Researcher: The target is a response regulator from Microvirga, possibly just one domain of it. The site is a helical surface with neighbouring loops, and the binder is a nanobody, numbered sequentially along its chain.

Target: MDSTAPQGAQPTILVVETDANLRELIARTLGHAGYDAVLAPSGSGEAALDLISAADFDGLYCEVQLPGEVDGWEVGATFSFVWPDKPTVYASALAPGPPGRLRKGIFLHKPFGLDRLVTVFETSATAARARQALA

Starting nanobody: QVQLQESGGGLVQPGGSLRLSCAASGFTFSDRPYRWYRQAPGEEREFVAFIVIKYGIINYADSVKGRFTISRDNGKNTLYLQMNSLKPEDTAVYFCVAESYDGDESWGQGTQVTVSS

Computed backbone of the complex, before any changes:
């Protein structure tokens, strides 16, 4: 029983990425795969938090290194707190960052194939429905 | 470890108000997000409201929007849930939960709210 998902609506992914070209490419790729993408302006962690407070999302893609005082680990941790059953994807060219305890979610090492990003969201949606059916 | 103690529950008539308190100790109060849950006998725990104090992010379950208000007093390390226009359906044990960003949860013991005519 799918009591928690809106019927017919495209799932919405919050995208937090500082590289404008990659951000647009991610948005197009997600769109072709049946997702709406909402882009944090300039890949800002602060803007991402504003969006989290103002709207509902079905998943997060977040670069770890962000400008300003809010990094991607904080965005992802906050997202996961707000929506514990929605997928988070972290991306970085660097080794996975500091405390392992903050790393709930999937980590993609840059560069990565965008088909892999789509697969993570599709797999997570299927797993979430399976957990709900078993409850 | 964060320790949480809820208070302020009680018996109230429909349409009445209560303010629940959740006193926190053991960690910097504003570095943790907090969630209120409630649970009626024989039912699953239900989300009520959350606050991410550091970033001021607040949200409510649809069933309580407009009636309940979450707030805090950082000087007293205390989280509040103001409950107005109470209905019999709000009868439950209310829990305050602090979550670390690594997924650890600290739960209070709960405070009973009973809305009855």
């Amino acid at each position: 029983m799918d009591s928690t998902a809106p019927q017919g609506a495209q799932p919405t992914i919050l995208v937090v990425e500082t590289d404008a070209n990659l951000r647009e490419l991610i948005a197009r790729t997600l769109g072709h795969a049946g997702y709406d993408a909402v882009l944090a302006p300039s890949g800002s962690g602060e803007a991402a938090l504003d969006l989290i407070s103002a709207a509902d999302f079905d998943g997060l893609y977040c670069e770890v290194q962000l400008p300003g005082e809010v990094d991607g680990w904080e965005v992802g941790a906050t997202f996961s707190f707000v929506w514990p059953d929605k997928p988070t994807v972290y991306a970085s060219a660097l080794a996975p960052g500091p405390p392992g305890r903050l790393r709930k979610g999937i980590f993609l090492h840059k560069p990565f194939g965008l088909d892999r990003l789509v697969t993570v969201f599709e797999t997570s949606a299927t797993a979430a429905r399976a957990r709900q059916a078993l409850a | 470890q964060v320790q949480l103690q809820e208070s302020g529950g009680g018996l109230v008539q429909p349409g009445g108000s209560l303010r629940l308190s959740c006193a926190a100790s053991g960690f910097t109060f504003s570095d943790r997000p907090y969630r209120w849950y409630r649970q009626a006998p024989g039912e699953e725990r239900e989300f009520v409201a959350f606050i991410v104090i550091k970033y001021g992010i607040i949200n409510y379950a649809d069933s309580v929007k407009g009636r309940f208000t979450i707030s805090r007093d950082n000087g007293k390390n205390t989280l509040y849930l103001q409950m107005n226009s109470l209905k019999p359906e709000d009868t439950a044990v209310y829990f305050c939960v602090a979550e670390s960003y690594d997924g650890d949860e600290s739960w209070g013991q709960g405070t009973q709210v009973t809305v009855s005519s």

Modeller: All structures and outcomes here are computed predictions, not assay results. Initially, the nanobody's Pro33, Arg35, Phe50, Val52 and Glu99 surround target Phe81, while its Lys54 and Tyr55 engage target Glu74.

Researcher: The first round takes nanobody tyrosine 34 to methionine, arginine 35 to leucine and isoleucine 57 to glycine. Favourable or unfavourable?

Modeller: Strongly unfavourable, by prediction, with no reliable pose. Tyr34 only grazes target Phe81, but leucine cannot replace Arg35's hydrogen bond to that residue's backbone, and glycine lacks Ile57's side chain against target Leu49 and Ser53. Any of the mutations could be responsible.

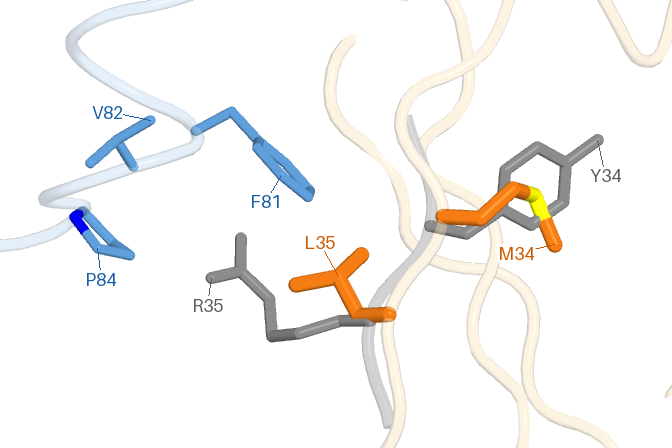
Arginine 35 to leucine and tyrosine 34 to methionine, overlaid on the parent's pose near target Phe81, Val82 and Pro84, with old side chains gray, new ones orange and target residues blue. Dashes in these pictures mark polar contacts in a single prediction; the discussion ignores those that don't recur across predictions.

Researcher: Would proline 33 to valine, tyrosine 55 to tryptophan and tyrosine 101 to serine mature affinity?

Modeller: No, predicted affinity erodes sharply, and docking becomes uncertain. In the parent, Pro33 meets target Phe81, Tyr101 covers target Ala77, and Tyr55 lies against target Leu49 and Val70 while hydrogen-bonding to Glu74. Changing both tyrosines may sacrifice too much.

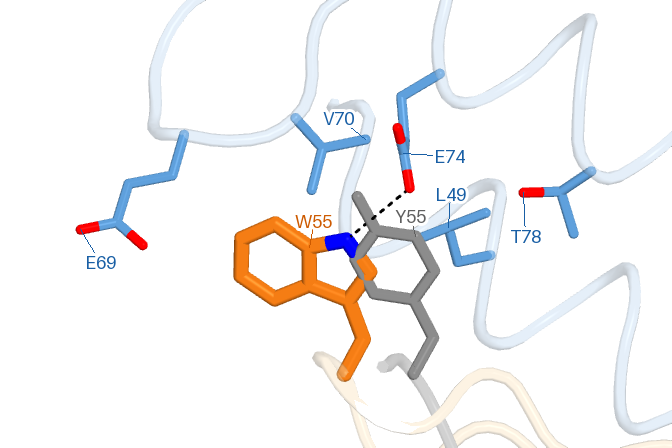
Tyrosine 55 to tryptophan, near target Leu49, Val70 and Glu74.

Researcher: Do proline 33 to serine, glutamate 99 to arginine and tyrosine 101 to tryptophan favour binding?

Modeller: They heavily disfavour it in the model, leaving no dependable placement. Polarity and reversed charge beside target Phe81, or extra bulk over Ala77, are possible causes.

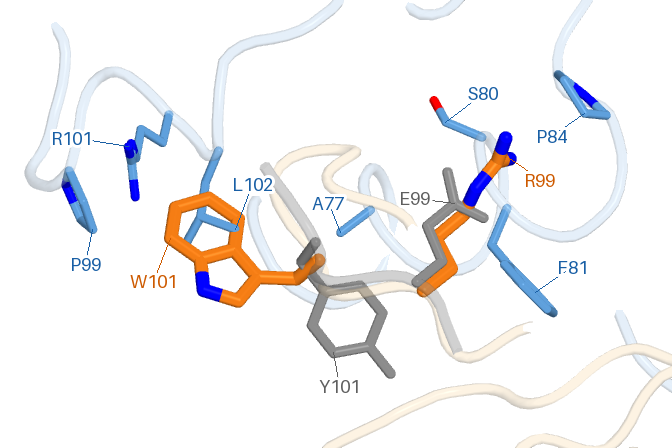
Tyrosine 101 to tryptophan and glutamate 99 to arginine, overlaid on the parent's pose near target Ala77, Phe81 and Arg101.

Researcher: Is tyrosine 34 to valine favourable alone?

Modeller: It is predicted to be very unfavourable, and no convincing complex forms. Tyr34's marginal contact with target Phe81 doesn't explain that; perhaps it supports CDR1's shape.

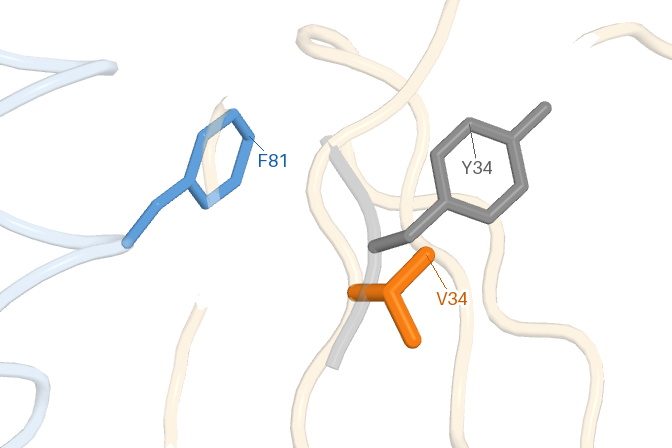
Tyrosine 34 to valine, near target Phe81.

Researcher: Are phenylalanine 50 to valine, isoleucine 57 to valine and glutamate 99 to tryptophan affinity-maturing?

Modeller: No, computed affinity stays about flat, so the parent remains. The pose shifts: Val50 keeps target Val82 but loses Phe81, Val57 keeps target Leu49 but trades Ser53 for Thr78, and Trp99 still meets target Phe81. Possibly compensating, nanobody Arg35 reaches target Pro84, and nanobody Asn59 hydrogen-bonds to the target backbone at Ile52 and Ala55.

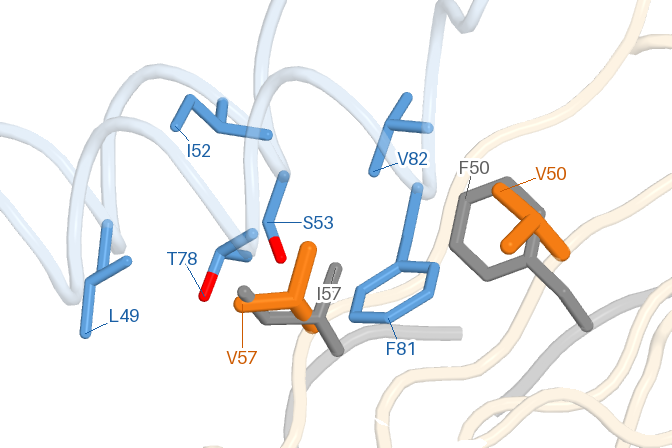
Isoleucine 57 to valine and phenylalanine 50 to valine, near target Leu49, Thr78, Phe81 and Val82.

Researcher: Does tyrosine 101 to lysine favour binding?

Modeller: It greatly disfavours predicted binding, with no trustworthy pose. A flexible, charged chain probably replaces the ring poorly over target Ala77's methyl group.

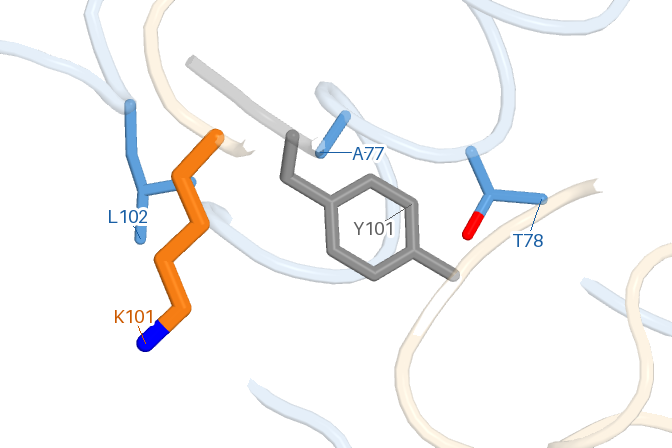
Tyrosine 101 to lysine, overlaid on the parent's pose near target Ala77, Thr78 and Leu102.

Researcher: Is proline 33 to phenylalanine favourable or unfavourable?

Modeller: Favourable, the prediction says, and it becomes the parent. Proline touches only target Phe81, whereas phenylalanine also covers Ala77 and Thr78, plausibly burying more of the helix.

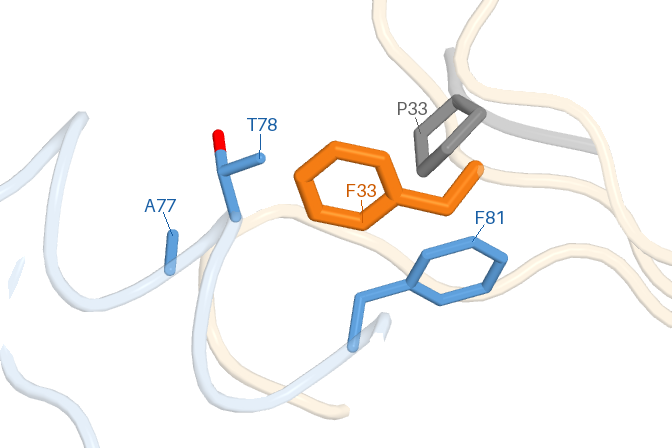
Proline 33 to phenylalanine, near target Ala77, Thr78 and Phe81.

Researcher: Would tyrosine 101 to phenylalanine mature affinity?

Modeller: No, expected affinity is about level, and tyrosine stays. Both rings rest on target Glu74 and Ala77, although the nanobody's backbone hydrogen bond to target Arg103 disappears. The hydroxyl seems dispensable.

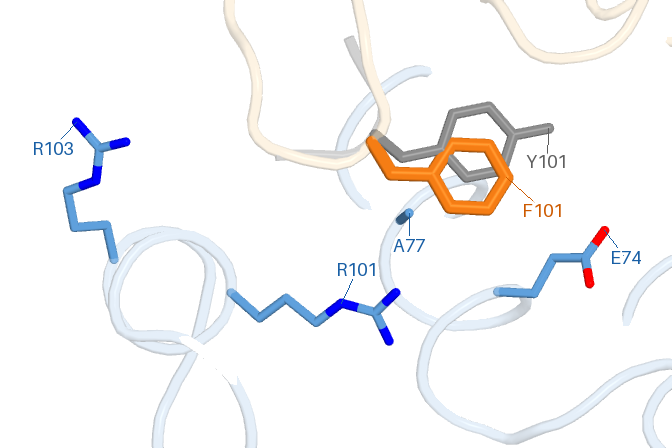
Tyrosine 101 to phenylalanine, near target Glu74, Ala77 and Arg103.

Researcher: Do phenylalanine 33 to tyrosine, tyrosine 55 to serine and aspartate 102 to leucine favour binding?

Modeller: They disfavour modelled binding. Tyr33 keeps the ring's contacts and adds hydrogen bonding to target Thr78, and nanobody Val52 and Ile57 gain packing. However, Ser55 loses target Leu49 and Glu74, while Leu102 gives up target Gly100 and merely brushes Pro99 and Arg103. Those losses may outweigh the gains.

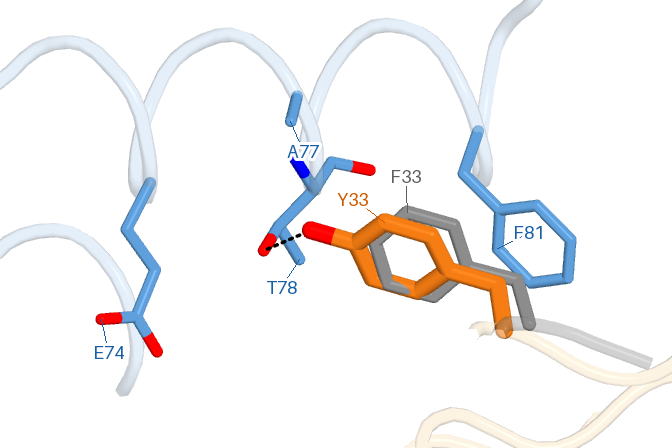
Phenylalanine 33 to tyrosine, near target Ala77, Thr78 and Phe81.

Researcher: Are phenylalanine 33 to valine, arginine 35 to methionine and phenylalanine 50 to tryptophan favourable?

Modeller: They are predicted to be highly unfavourable, with no settled pose. All border target Phe81: valine has less reach, methionine cannot supply arginine's hydrogen bond, and tryptophan may crowd target Phe81 and Val82. Their effects can't be separated.

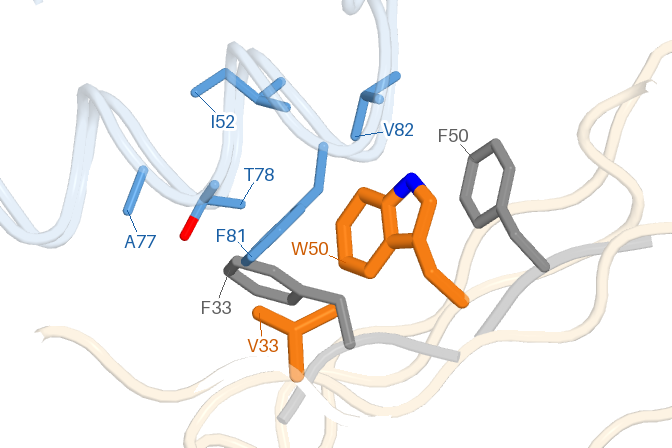
Phenylalanine 50 to tryptophan and phenylalanine 33 to valine, near target Thr78, Phe81 and Val82.

Researcher: Would tyrosine 34 to methionine, tyrosine 55 to arginine and tyrosine 101 to arginine mature affinity?

Modeller: No, computed affinity erodes. Met34, like tyrosine, skims target Phe81. Arg55 keeps target Leu49 but exchanges Glu74 for a salt bridge with Asp50. Nanobody Arg101 pairs with target Glu74 but loses target Ala77 and Arg103. Salt bridges compete with water, and may not repay the lost ring contacts.

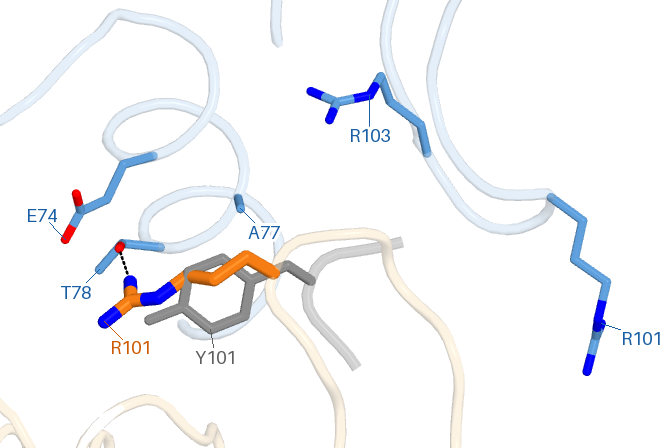
Tyrosine 101 to arginine, near target Glu74, Ala77 and Arg103.

Researcher: Do phenylalanine 33 to isoleucine, arginine 35 to aspartate and glycine 103 to threonine favour binding?

Modeller: They severely disfavour it in prediction, and no credible pose emerges. Isoleucine removes the ring over target Ala77, Thr78 and Phe81, and aspartate is ill-suited to replace arginine's bond to the target backbone. Gly103 hardly contacts target Arg103, so threonine's part is unclear.

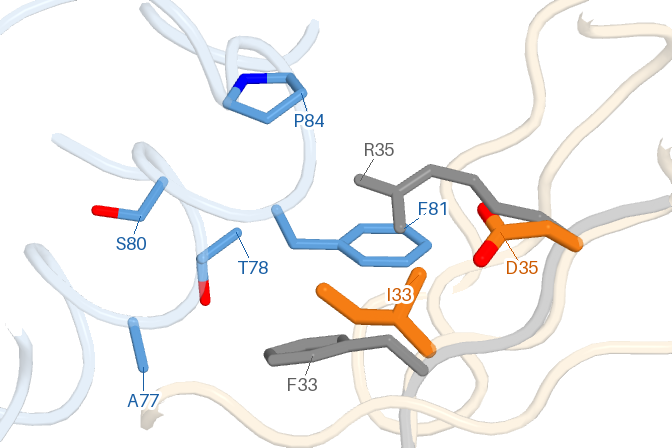
Phenylalanine 33 to isoleucine and arginine 35 to aspartate, overlaid on the parent's pose near target Ala77, Thr78 and Phe81.

Researcher: Are tyrosine 34 to alanine, lysine 54 to tyrosine and glycine 103 to tryptophan favourable?

Modeller: Very unfavourable, as modelled, without a reliable complex. Lys54's salt bridge to target Glu74 is forfeited, alanine may undermine CDR1, and tryptophan may not fit where glycine skirts target Arg103.

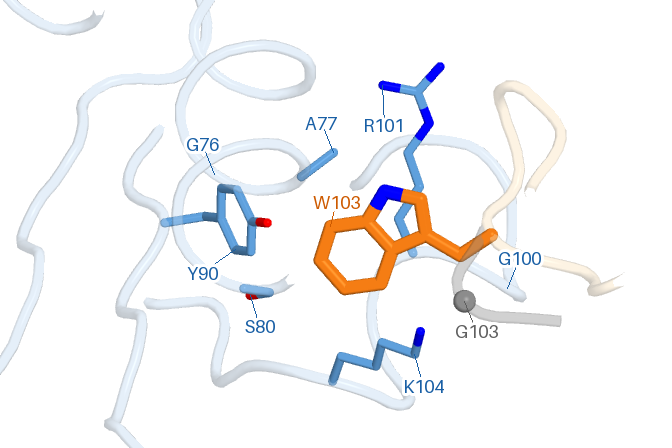
Glycine 103 to tryptophan, near target Ala77, Arg101 and Lys104.

Researcher: Would phenylalanine 33 to methionine, phenylalanine 50 to leucine and glycine 103 to serine mature affinity?

Modeller: Yes, predicted affinity matures, making this the parent. Met33 retains only target Phe81, so broad coverage there seems optional. Leu50 keeps target Phe81 and Val82, and nanobody Val52 gains target Thr78. Ser103 turns a glancing contact with target Arg103 into packing and a hydrogen bond. That may help, but the mutations share the credit.

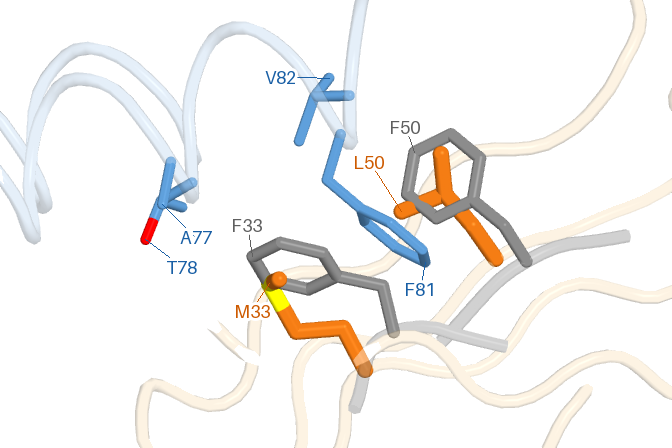
Phenylalanine 33 to methionine and phenylalanine 50 to leucine, near target Thr78, Phe81 and Val82.

Researcher: Do methionine 33 to isoleucine, arginine 35 to tryptophan and valine 52 to leucine favour binding?

Modeller: They strongly disfavour computed binding, leaving the pose unresolved. Tryptophan removes Arg35's positive charge near target Lys104, but probably also its bond to the Phe81 backbone. Branched Ile33 and longer Leu52 may fit poorly around target Phe81 and Thr78.

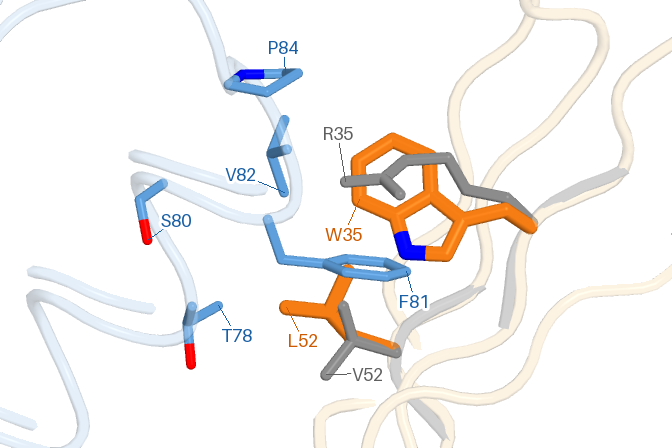
Valine 52 to leucine and arginine 35 to tryptophan, overlaid on the parent's pose near target Thr78, Phe81 and Val82.

Researcher: Which design is best overall, and what does this target want?

Modeller: The one carrying Met33, Leu50 and Ser103. It is predicted to bind far better than the start, with moderate confidence in its interface.

Final nanobody: QVQLQESGGGLVQPGGSLRLSCAASGFTFSDRMYRWYRQAPGEEREFVALIVIKYGIINYADSVKGRFTISRDNGKNTLYLQMNSLKPEDTAVYFCVAESYDSDESWGQGTQVTVSS

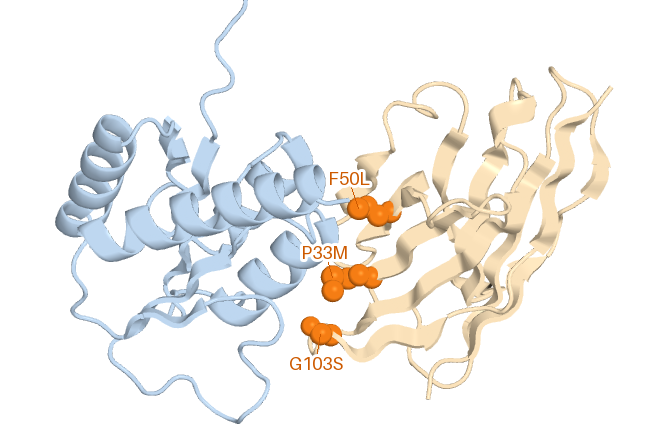
The final complex, target pale blue and nanobody pale orange, with side chains that differ from the start as orange spheres.

Modeller: The predictions favour surrounding target Phe81 and neighbouring Thr78 and Val82 with nonpolar nanobody side chains: methionine or phenylalanine at 33, leucine or phenylalanine at 50, and valine at 52. They favour Arg35 bonding to the target backbone, Lys54 and Tyr55 engaging target Glu74, and tyrosine or phenylalanine at 101 over target Ala77. Nanobody Glu99, Asp102 and Ser103 complement target Lys104, Arg101 and Arg103, respectively.

They argue against valine at nanobody position 34 and lysine at 101, each damaging alone. Replacing Arg35 or Tyr55, or putting valine or isoleucine at 33, also looks risky, though that evidence comes only from combined mutations.